Q: The target is bacterial riboflavin synthase: MDKIFTGVVQGTALILKIEENNDHLIHIVQFPEELLTGLAIGDSVSYNGCCLTVAAIDNSHVGFYLFTDTLLKTALGRLAAGDKVNIERVAA

The starting binder is a nanobody, with each chain numbered sequentially: DVQLQASGGGSVQAGGSLRLSCVASQNINRFLFMGWYRQVPGSQRERVALISKAGSSYAGSVEGRFTISRDNAKNSIYLQMNNLKPEDSAVYYCRALSLDDYWGQGTQVTVSS

Predicted complex (target, then binder):
Amino acid sequence: MDKIFTGVVQGTALILKIEENNDHLIHIVQFPEELLTGLAIGDSVSYNGCCLTVAAIDNSHVGFYLFTDTLLKTALGRLAAGDKVNIERVAA
Amino acid sequence: DVQLQASGGGSVQAGGSLRLSCVASQNINRFLFMGWYRQVPGSQRERVALISKAGSSYAGSVEGRFTISRDNAKNSIYLQMNNLKPEDSAVYYCRALSLDDYWGQGTQVTVSS
Repeated sequence: MDKIFTGVVQGTALILKIEENNDHLIHIVQFPEELLTGLAIGDSVSYNGCCLTVAAIDNSHVGFYLFTDTLLKTALGRLAAGDKVNIERVAA
Repeated sequence: DVQLQASGGGSVQAGGSLRLSCVASQNINRFLFMGWYRQVPGSQRERVALISKAGSSYAGSVEGRFTISRDNAKNSIYLQMNNLKPEDSAVYYCRALSLDDYWGQGTQVTVSS
């Protein structure tokens, strides 16, 4: 929040649900208010250090796709509902 | 309880078009995603398209040919399917996804060469 030159916002978010499909996962994640301000679909966020694109937003719930190549290259496939994740993003 | 009713399937020749409709029994704003999936006998359902209040996404095999859309006033989503191919033949299912998960009954799409 207070980074003058970058405008980076950091925090933790709670995974509410993980939906498995044949070719990807969907994470539904509850964001705290400070991470939601100015957030839009198509924005990139750091999600436990992995760059993901925001796919859906409804109130405090944010949806992400996690495709097979991302799951193979990161530890994100080991996450479960109830886990917390670190979020970084550029504030609008 | 949420009910989803899909319609608009049918038979067309390759190159033809169809438009699927899915009507929800409740306000669709309560769902993070809605979408269309399809299934051929002997296979698992596969994602075709998803939509939320802020955007849509498509399976690579249908991108540029199919368009998903949403009408909040009618509690409905639609799938416009253009330039249909025999490979698009399947039962198409409407889905509404939130913390709970809802599926409609399918509508058959048959594309003949």

A: All structures and binding effects here are computed estimates, which only experiments could confirm.

Q: What does S57D/L99A do to the nanobody?

A: It is predicted to improve binding and becomes the parent, the design carried forward. In CDR2, Asp57 still rests against target Tyr65 but lacks serine's hydrogen bond to it. In CDR3, Leu99 lies against target Leu16 and makes a backbone hydrogen bond to Lys17, whereas the smaller alanine only grazes Lys17, Ile28 and His61. Binder Arg47 gains contact with target Asn21, and binder Leu50 leaves Tyr65. These changes, mostly losses, do not explain the improvement.

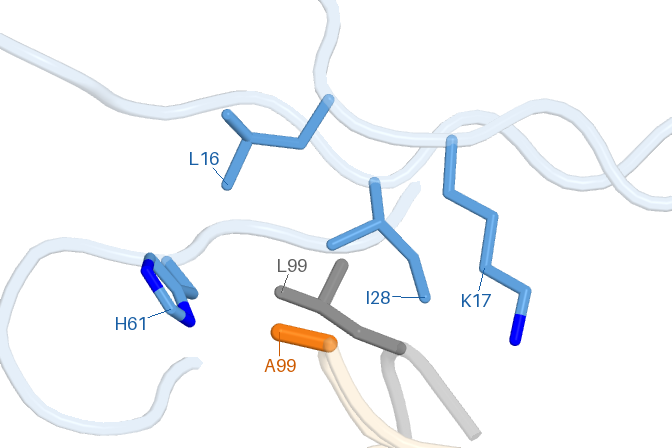
L99A, with the old side chain gray, the new one orange, and target Leu16, Lys17, Ile28 and His61 blue. Each close-up shows one of several predicted models, with close polar atoms joined by dashes; the text counts only contacts that most of the models share.

Q: How does F33L/K53M fare?

A: Computed binding goes down sharply, and the variant has no reliable placement. In the parent, Phe33 of CDR1 covers target Ile26, Ala55, Ala56, Gly63 and Tyr65, while Lys53 of CDR2 leans on target Ile41. A flat ring may cover that largely nonpolar strand surface better than leucine, though either substitution could be responsible.

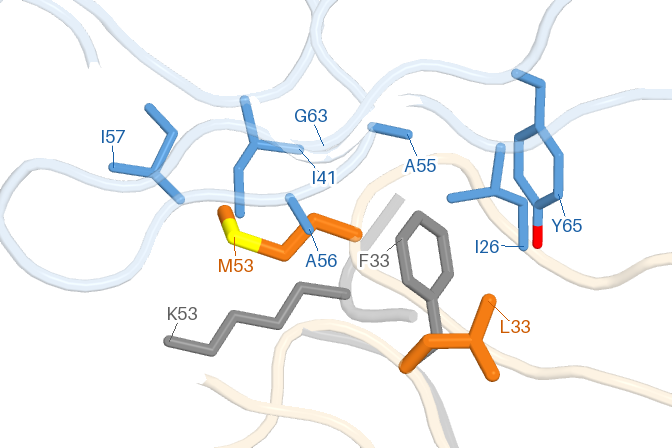
F33L/K53M overlaid on the parent's pose, near target Ile26, Ile41, Ala55 and Tyr65.

Q: And D57N/A99D?

A: This variant is much less likely to bind, by the model. The parent's Asp57 meets target Tyr65, and its Ala99 sits lightly by target Lys17, Ile28 and His61. Placing a charge near nonpolar Ile28 could be costly, but the new contacts are too uncertain to tell.

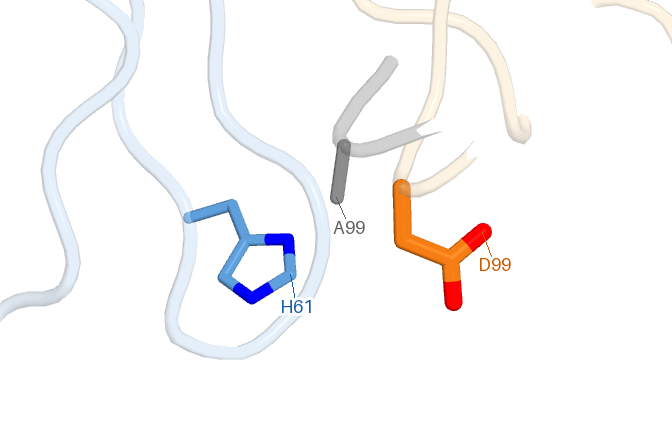
A99D overlaid on the parent's pose, beside target His61.

Q: What comes of D57Y/D101G?

A: The predicted effect is positive, so both substitutions enter the parent. Tyr57 lies against target Phe67 as well as Tyr65, a plausible match of aromatic rings. In CDR3, Gly101 removes a negative charge near target Glu19 and just brushes Lys17. Binder Tyr37 gains a hydrogen bond to target Glu19, Arg47 a backbone hydrogen bond to target Asn21, and Leu50 contact with target Ile26. Meanwhile, binder Phe33 and Leu97 lose target Ala56 and Ile28, respectively. Neither substitution can take sole credit.

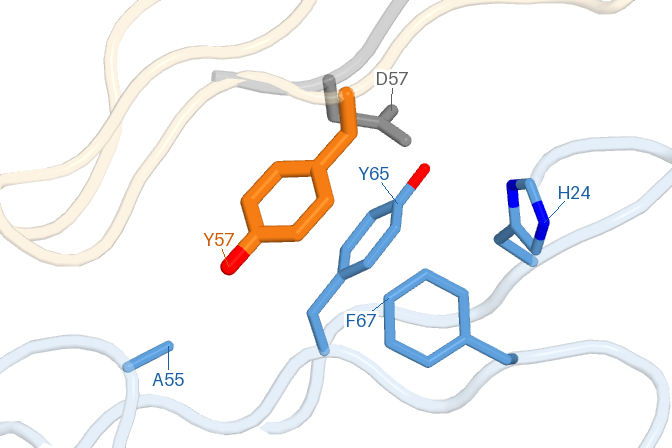
D57Y with target His24, Ala55, Tyr65 and Phe67.

Q: What about L32Y/R95N?

A: It is expected to be a far weaker binder, and its position on the target is unresolved. The parent's Leu32, in CDR1, nestles among target Ile28, Ala56, Ile57, Asp58 and His61, where tyrosine may be too bulky. Arg95, in CDR3, forms a salt bridge with target Glu19 despite the nearby positive charge of Lys17. Neutral asparagine cannot preserve that pairing.

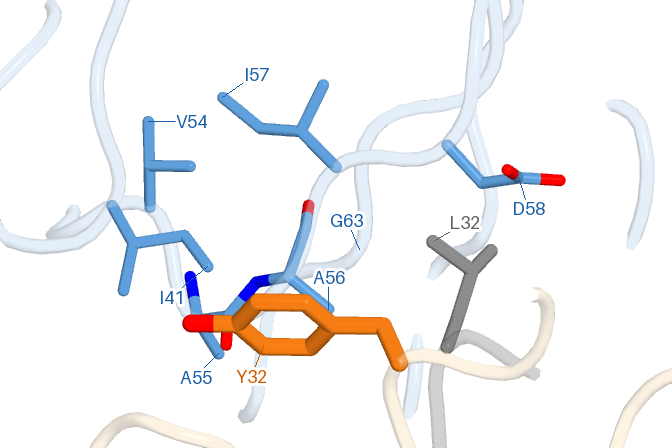
L32Y overlaid on the parent's pose, near target Ala56, Ile57 and Asp58.

Q: What is the prediction for F33P/R95E?

A: A strongly negative effect, with no dependable complex to inspect. Proline removes the ring covering target Ile26, Ala55 and Gly63 and constrains the backbone. Glutamate replaces the salt-bridge partner of target Glu19 with a like charge. Either could undermine the interface.

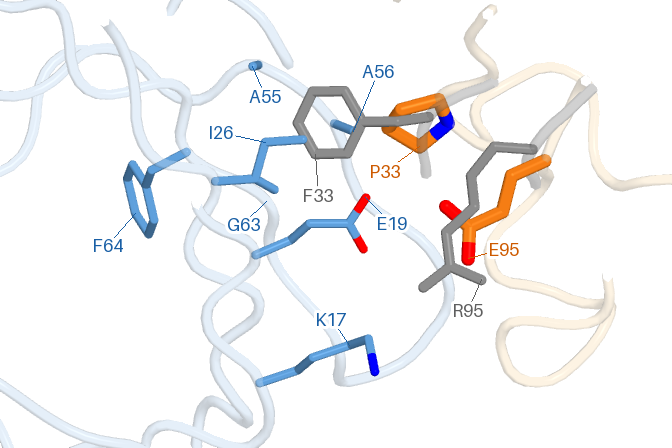
F33P/R95E overlaid on the parent's pose, near target Lys17, Glu19, Ile26 and Gly63.

Q: How does the trial of L32F/Y58G turn out?

A: It is predicted to impair binding severely, leaving the binder's orientation uncertain. Phenylalanine stays nonpolar but may not fit leucine's place between target Ile28 and Asp58. Binder Tyr58, in CDR2, has no consistent target contact, although a flexible glycine there could loosen the nanobody's own structure.

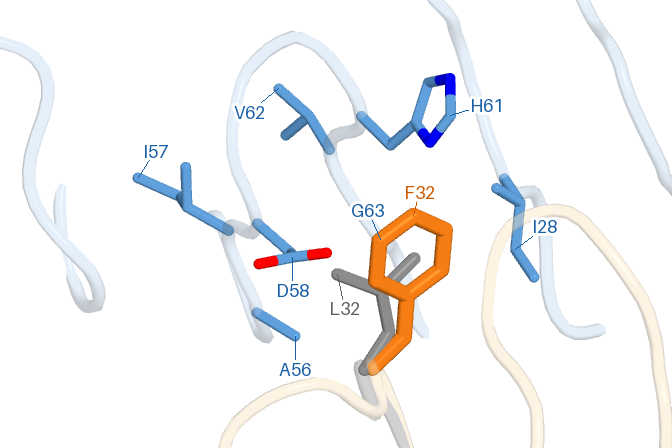
L32F overlaid on the parent's pose, among target Ile28, Ala56, Asp58 and His61.

Q: What happens with Y57A/A99V?

A: Computed binding goes down a long way. Ala57 only skims target Tyr65 and loses Phe67, while Val99 sits more firmly on target His61 than alanine does. Binder Phe33 regains target Ala56, and binder Tyr37 meets and hydrogen-bonds to target Asn21. However, binder Arg47 loses its backbone bond to Asn21, and Leu50 loses target Ile26. Uncovering Tyr65 is a plausible cost, though this trial does not isolate it.

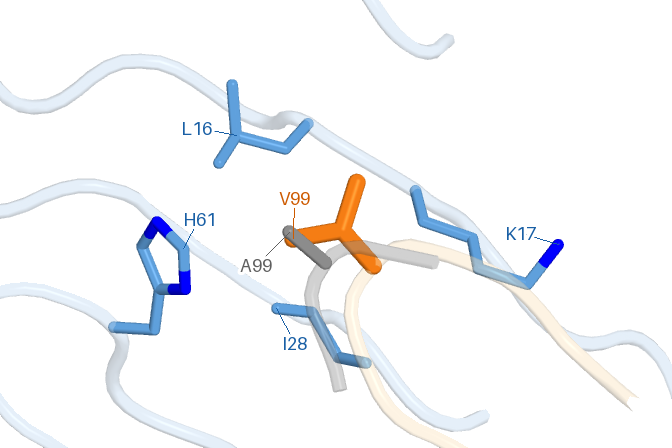
A99V with target Leu16, Lys17, Ile28 and His61.

Q: And R30N/L50I?

A: The predicted effect is negative. Position 30, in CDR1, hardly reaches target Asp58 with either side chain. In CDR2, Leu50 spans target Ile26 and Tyr65, but isoleucine, which branches closer to the backbone, keeps only Tyr65. Binder Tyr37 replaces Arg47 in hydrogen bonding to target Asn21, and Phe33 picks up target Ala56. A poorer nonpolar fit at position 50 may contribute.

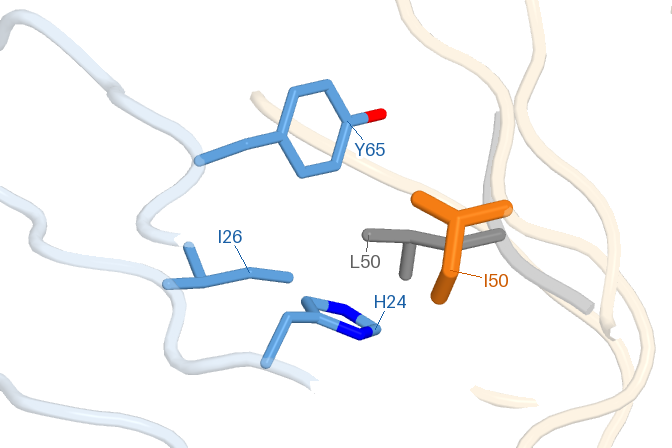
L50I with target His24, Ile26 and Tyr65.

Q: Where does R30K/S98L lead?

A: To a design far less likely to bind, by the model, with no trustworthy pose. The parent's Arg30 only brushes target Asp58, as its Ser98, in CDR3, does target Lys17 and Ile28. Such light contacts do not explain the drop. Lysine keeps the charge, while a bulky leucine might disturb CDR3.

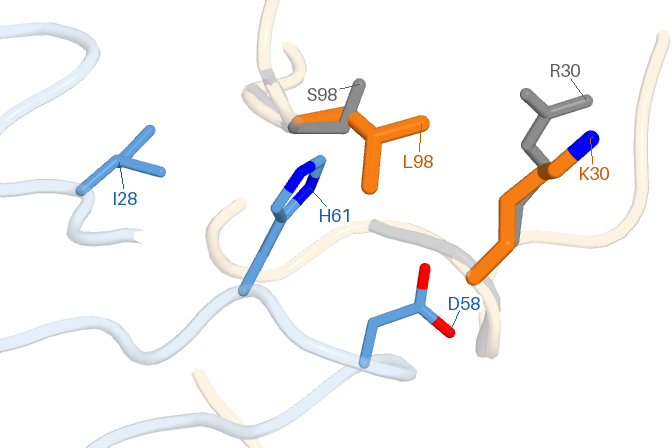
R30K/S98L with target Ile28, Asp58 and His61.

Q: What does Y58N/G101D do?

A: It is predicted to impair binding. Binder position 58 still has no lasting target contact, and Asp101 grazes target Lys17 just as glycine does. Binder Leu97 shifts from target Glu19 to Ile28, Ala99 gains a backbone hydrogen bond to target Lys17, and Arg95 is no longer close to that lysine's charge. Several of these changes look helpful, so the contacts leave the outcome unexplained.

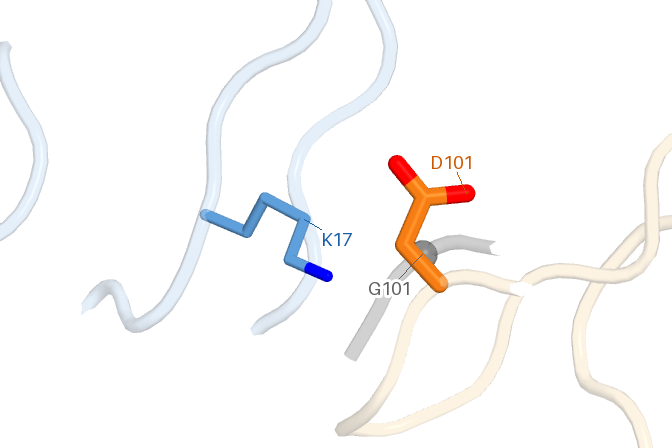
G101D beside target Lys17.

Q: How about F33W/L50F?

A: Computed binding goes down steeply, and no clear binding arrangement emerges. In the parent, Phe33 and Leu50 both press on target Ile26, with Phe33 also covering Ala55 and Gly63, and Leu50 reaching Tyr65. Enlarging both side chains may overcrowd this shared surface.

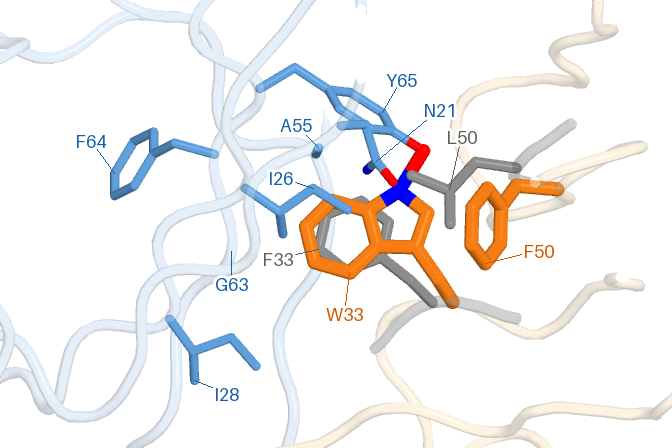
F33W/L50F with target Ile26, Ala55, Gly63 and Tyr65.

Q: And L32K/F33V?

A: A much weaker binder is expected, with contacts too uncertain to read. Lysine brings a charge to leucine's partly nonpolar site by target Ile28 and Ala56, and nearby target Asp58 may not compensate. Valine probably covers less of target Ile26, Ala55 and Gly63 than phenylalanine does.

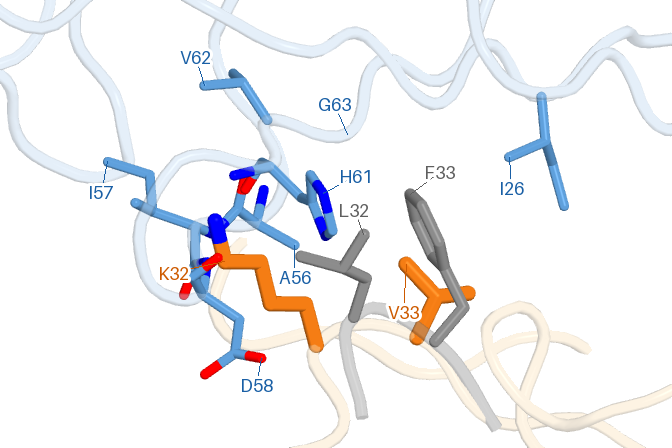
L32K/F33V overlaid on the parent's pose, near target Ile26, Ala56, Asp58 and Gly63.

Q: What is the effect of Y57F/L97Y?

A: The predicted effect is strongly negative, and the model cannot settle on a pose. Phe57 retains the ring that meets target Tyr65 and Phe67 in the parent but drops the hydroxyl. In CDR3, Leu97 rests against target Glu19, where a larger tyrosine may not fit. The two effects cannot be separated.

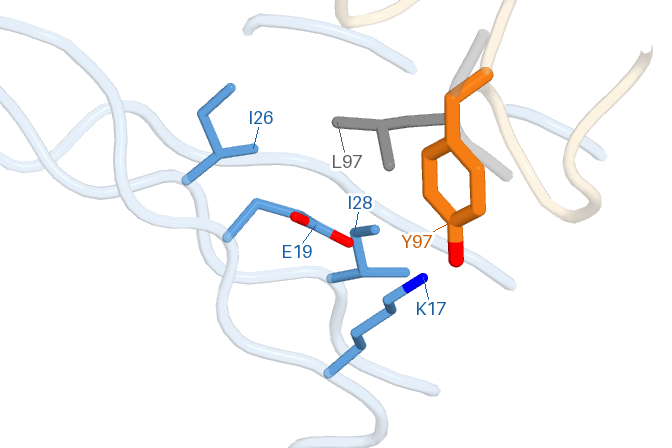
L97Y with target Lys17, Glu19, Ile26 and Ile28.

Q: How does L32A/A99N compare with the parent?

A: It is predicted to impair binding greatly, with no reliable complex. Alanine probably underfills leucine's place among target Ile28, Ala56 and His61. Asn99 adds a polar group where alanine lightly touches target Leu16, Lys17, Ile28 and His61, which may also be unfavorable.

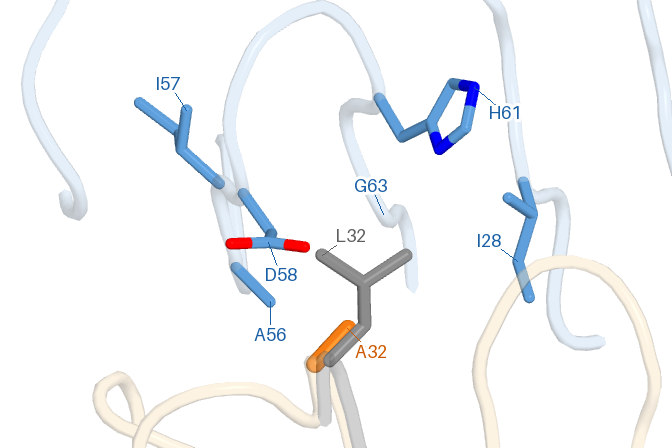
L32A overlaid on the parent's pose, among target Ile28, Ala56, Asp58 and His61.

Q: What about A54G/Y57N?

A: Computed binding goes up, and this becomes the parent. In CDR2, Ala54 rests on target Ala55, whereas Gly54 forms a hydrogen bond with it, backbone to backbone, perhaps because glycine allows a closer approach. Asn57 gives up target Phe67 but stays against Tyr65 and adds a hydrogen bond to it. Binder Leu32 trades target Ile28 and Ile57 for Val62, Phe33 regains target Ala56, and Tyr37 takes over from Arg47 in hydrogen bonding to target Asn21. Asn57 also appears in D57N/A99D, so that loss may reflect Asp99 or the different parent.

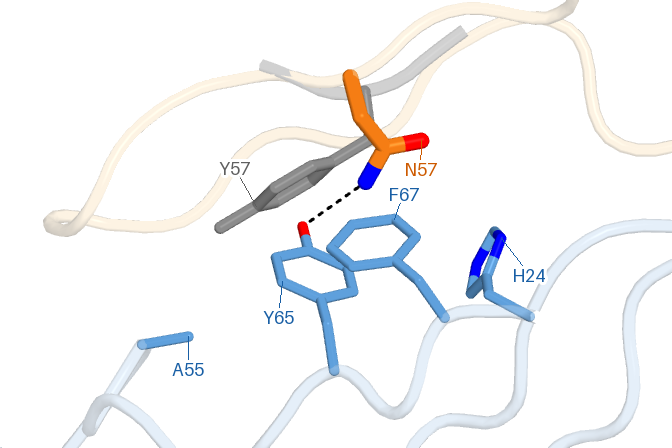
Y57N with target His24, Ala55, Tyr65 and Phe67.

Q: Which design is best overall?

A: This latest parent, which differs from the start by A54G/S57N/L99A/D101G. It is expected to be a far stronger binder than the starting design, and its interface is modelled with confidence.

Its sequence is: DVQLQASGGGSVQAGGSLRLSCVASQNINRFLFMGWYRQVPGSQRERVALISKGGSNYAGSVEGRFTISRDNAKNSIYLQMNNLKPEDSAVYYCRALSADGYWGQGTQVTVSS

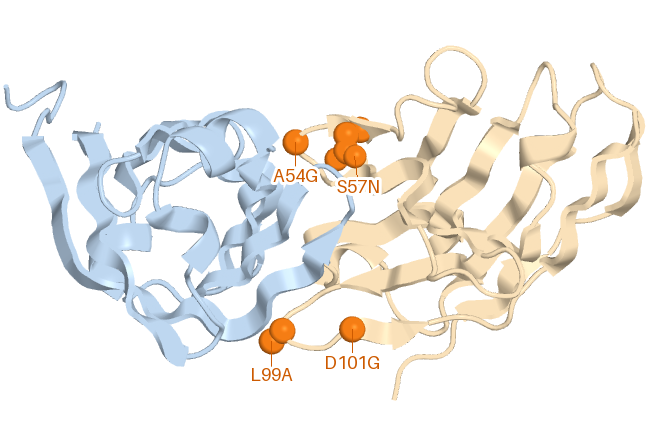
The final complex, with the target pale blue, the binder pale orange and the side chains that differ from the start as orange spheres.

Q: What does this target want from a binder?

A: The predictions favor closely fitted nonpolar side chains on the target's strands: binder Leu32 against Ala56, Asp58, His61 and Val62, and binder Phe33 across Ile26, Ile28, Ala55, Ala56, Gly63 and Tyr65.

Polar partners accompany them. Binder Arg95 and framework Arg47 form salt bridges with target Glu19 and Asp23, respectively, and framework Tyr37 hydrogen-bonds to target Glu19 and Asn21. Binder Leu97 lies along target Lys17 and Glu19. In CDR2, the favored arrangement has Ser52 and Gly54 bonding to the backbone of target Ala55, Lys53 resting on target Ile41, and a residue at 57 that stays against target Tyr65. Small residues suit the best design at binder positions 99 and 101.

The predictions argue against resizing binder Leu32 or Phe33, removing the positive charge at 95, or adding bulk at 50 and 97 through 99. Because every trial pairs two substitutions, each of these cautions remains an inference.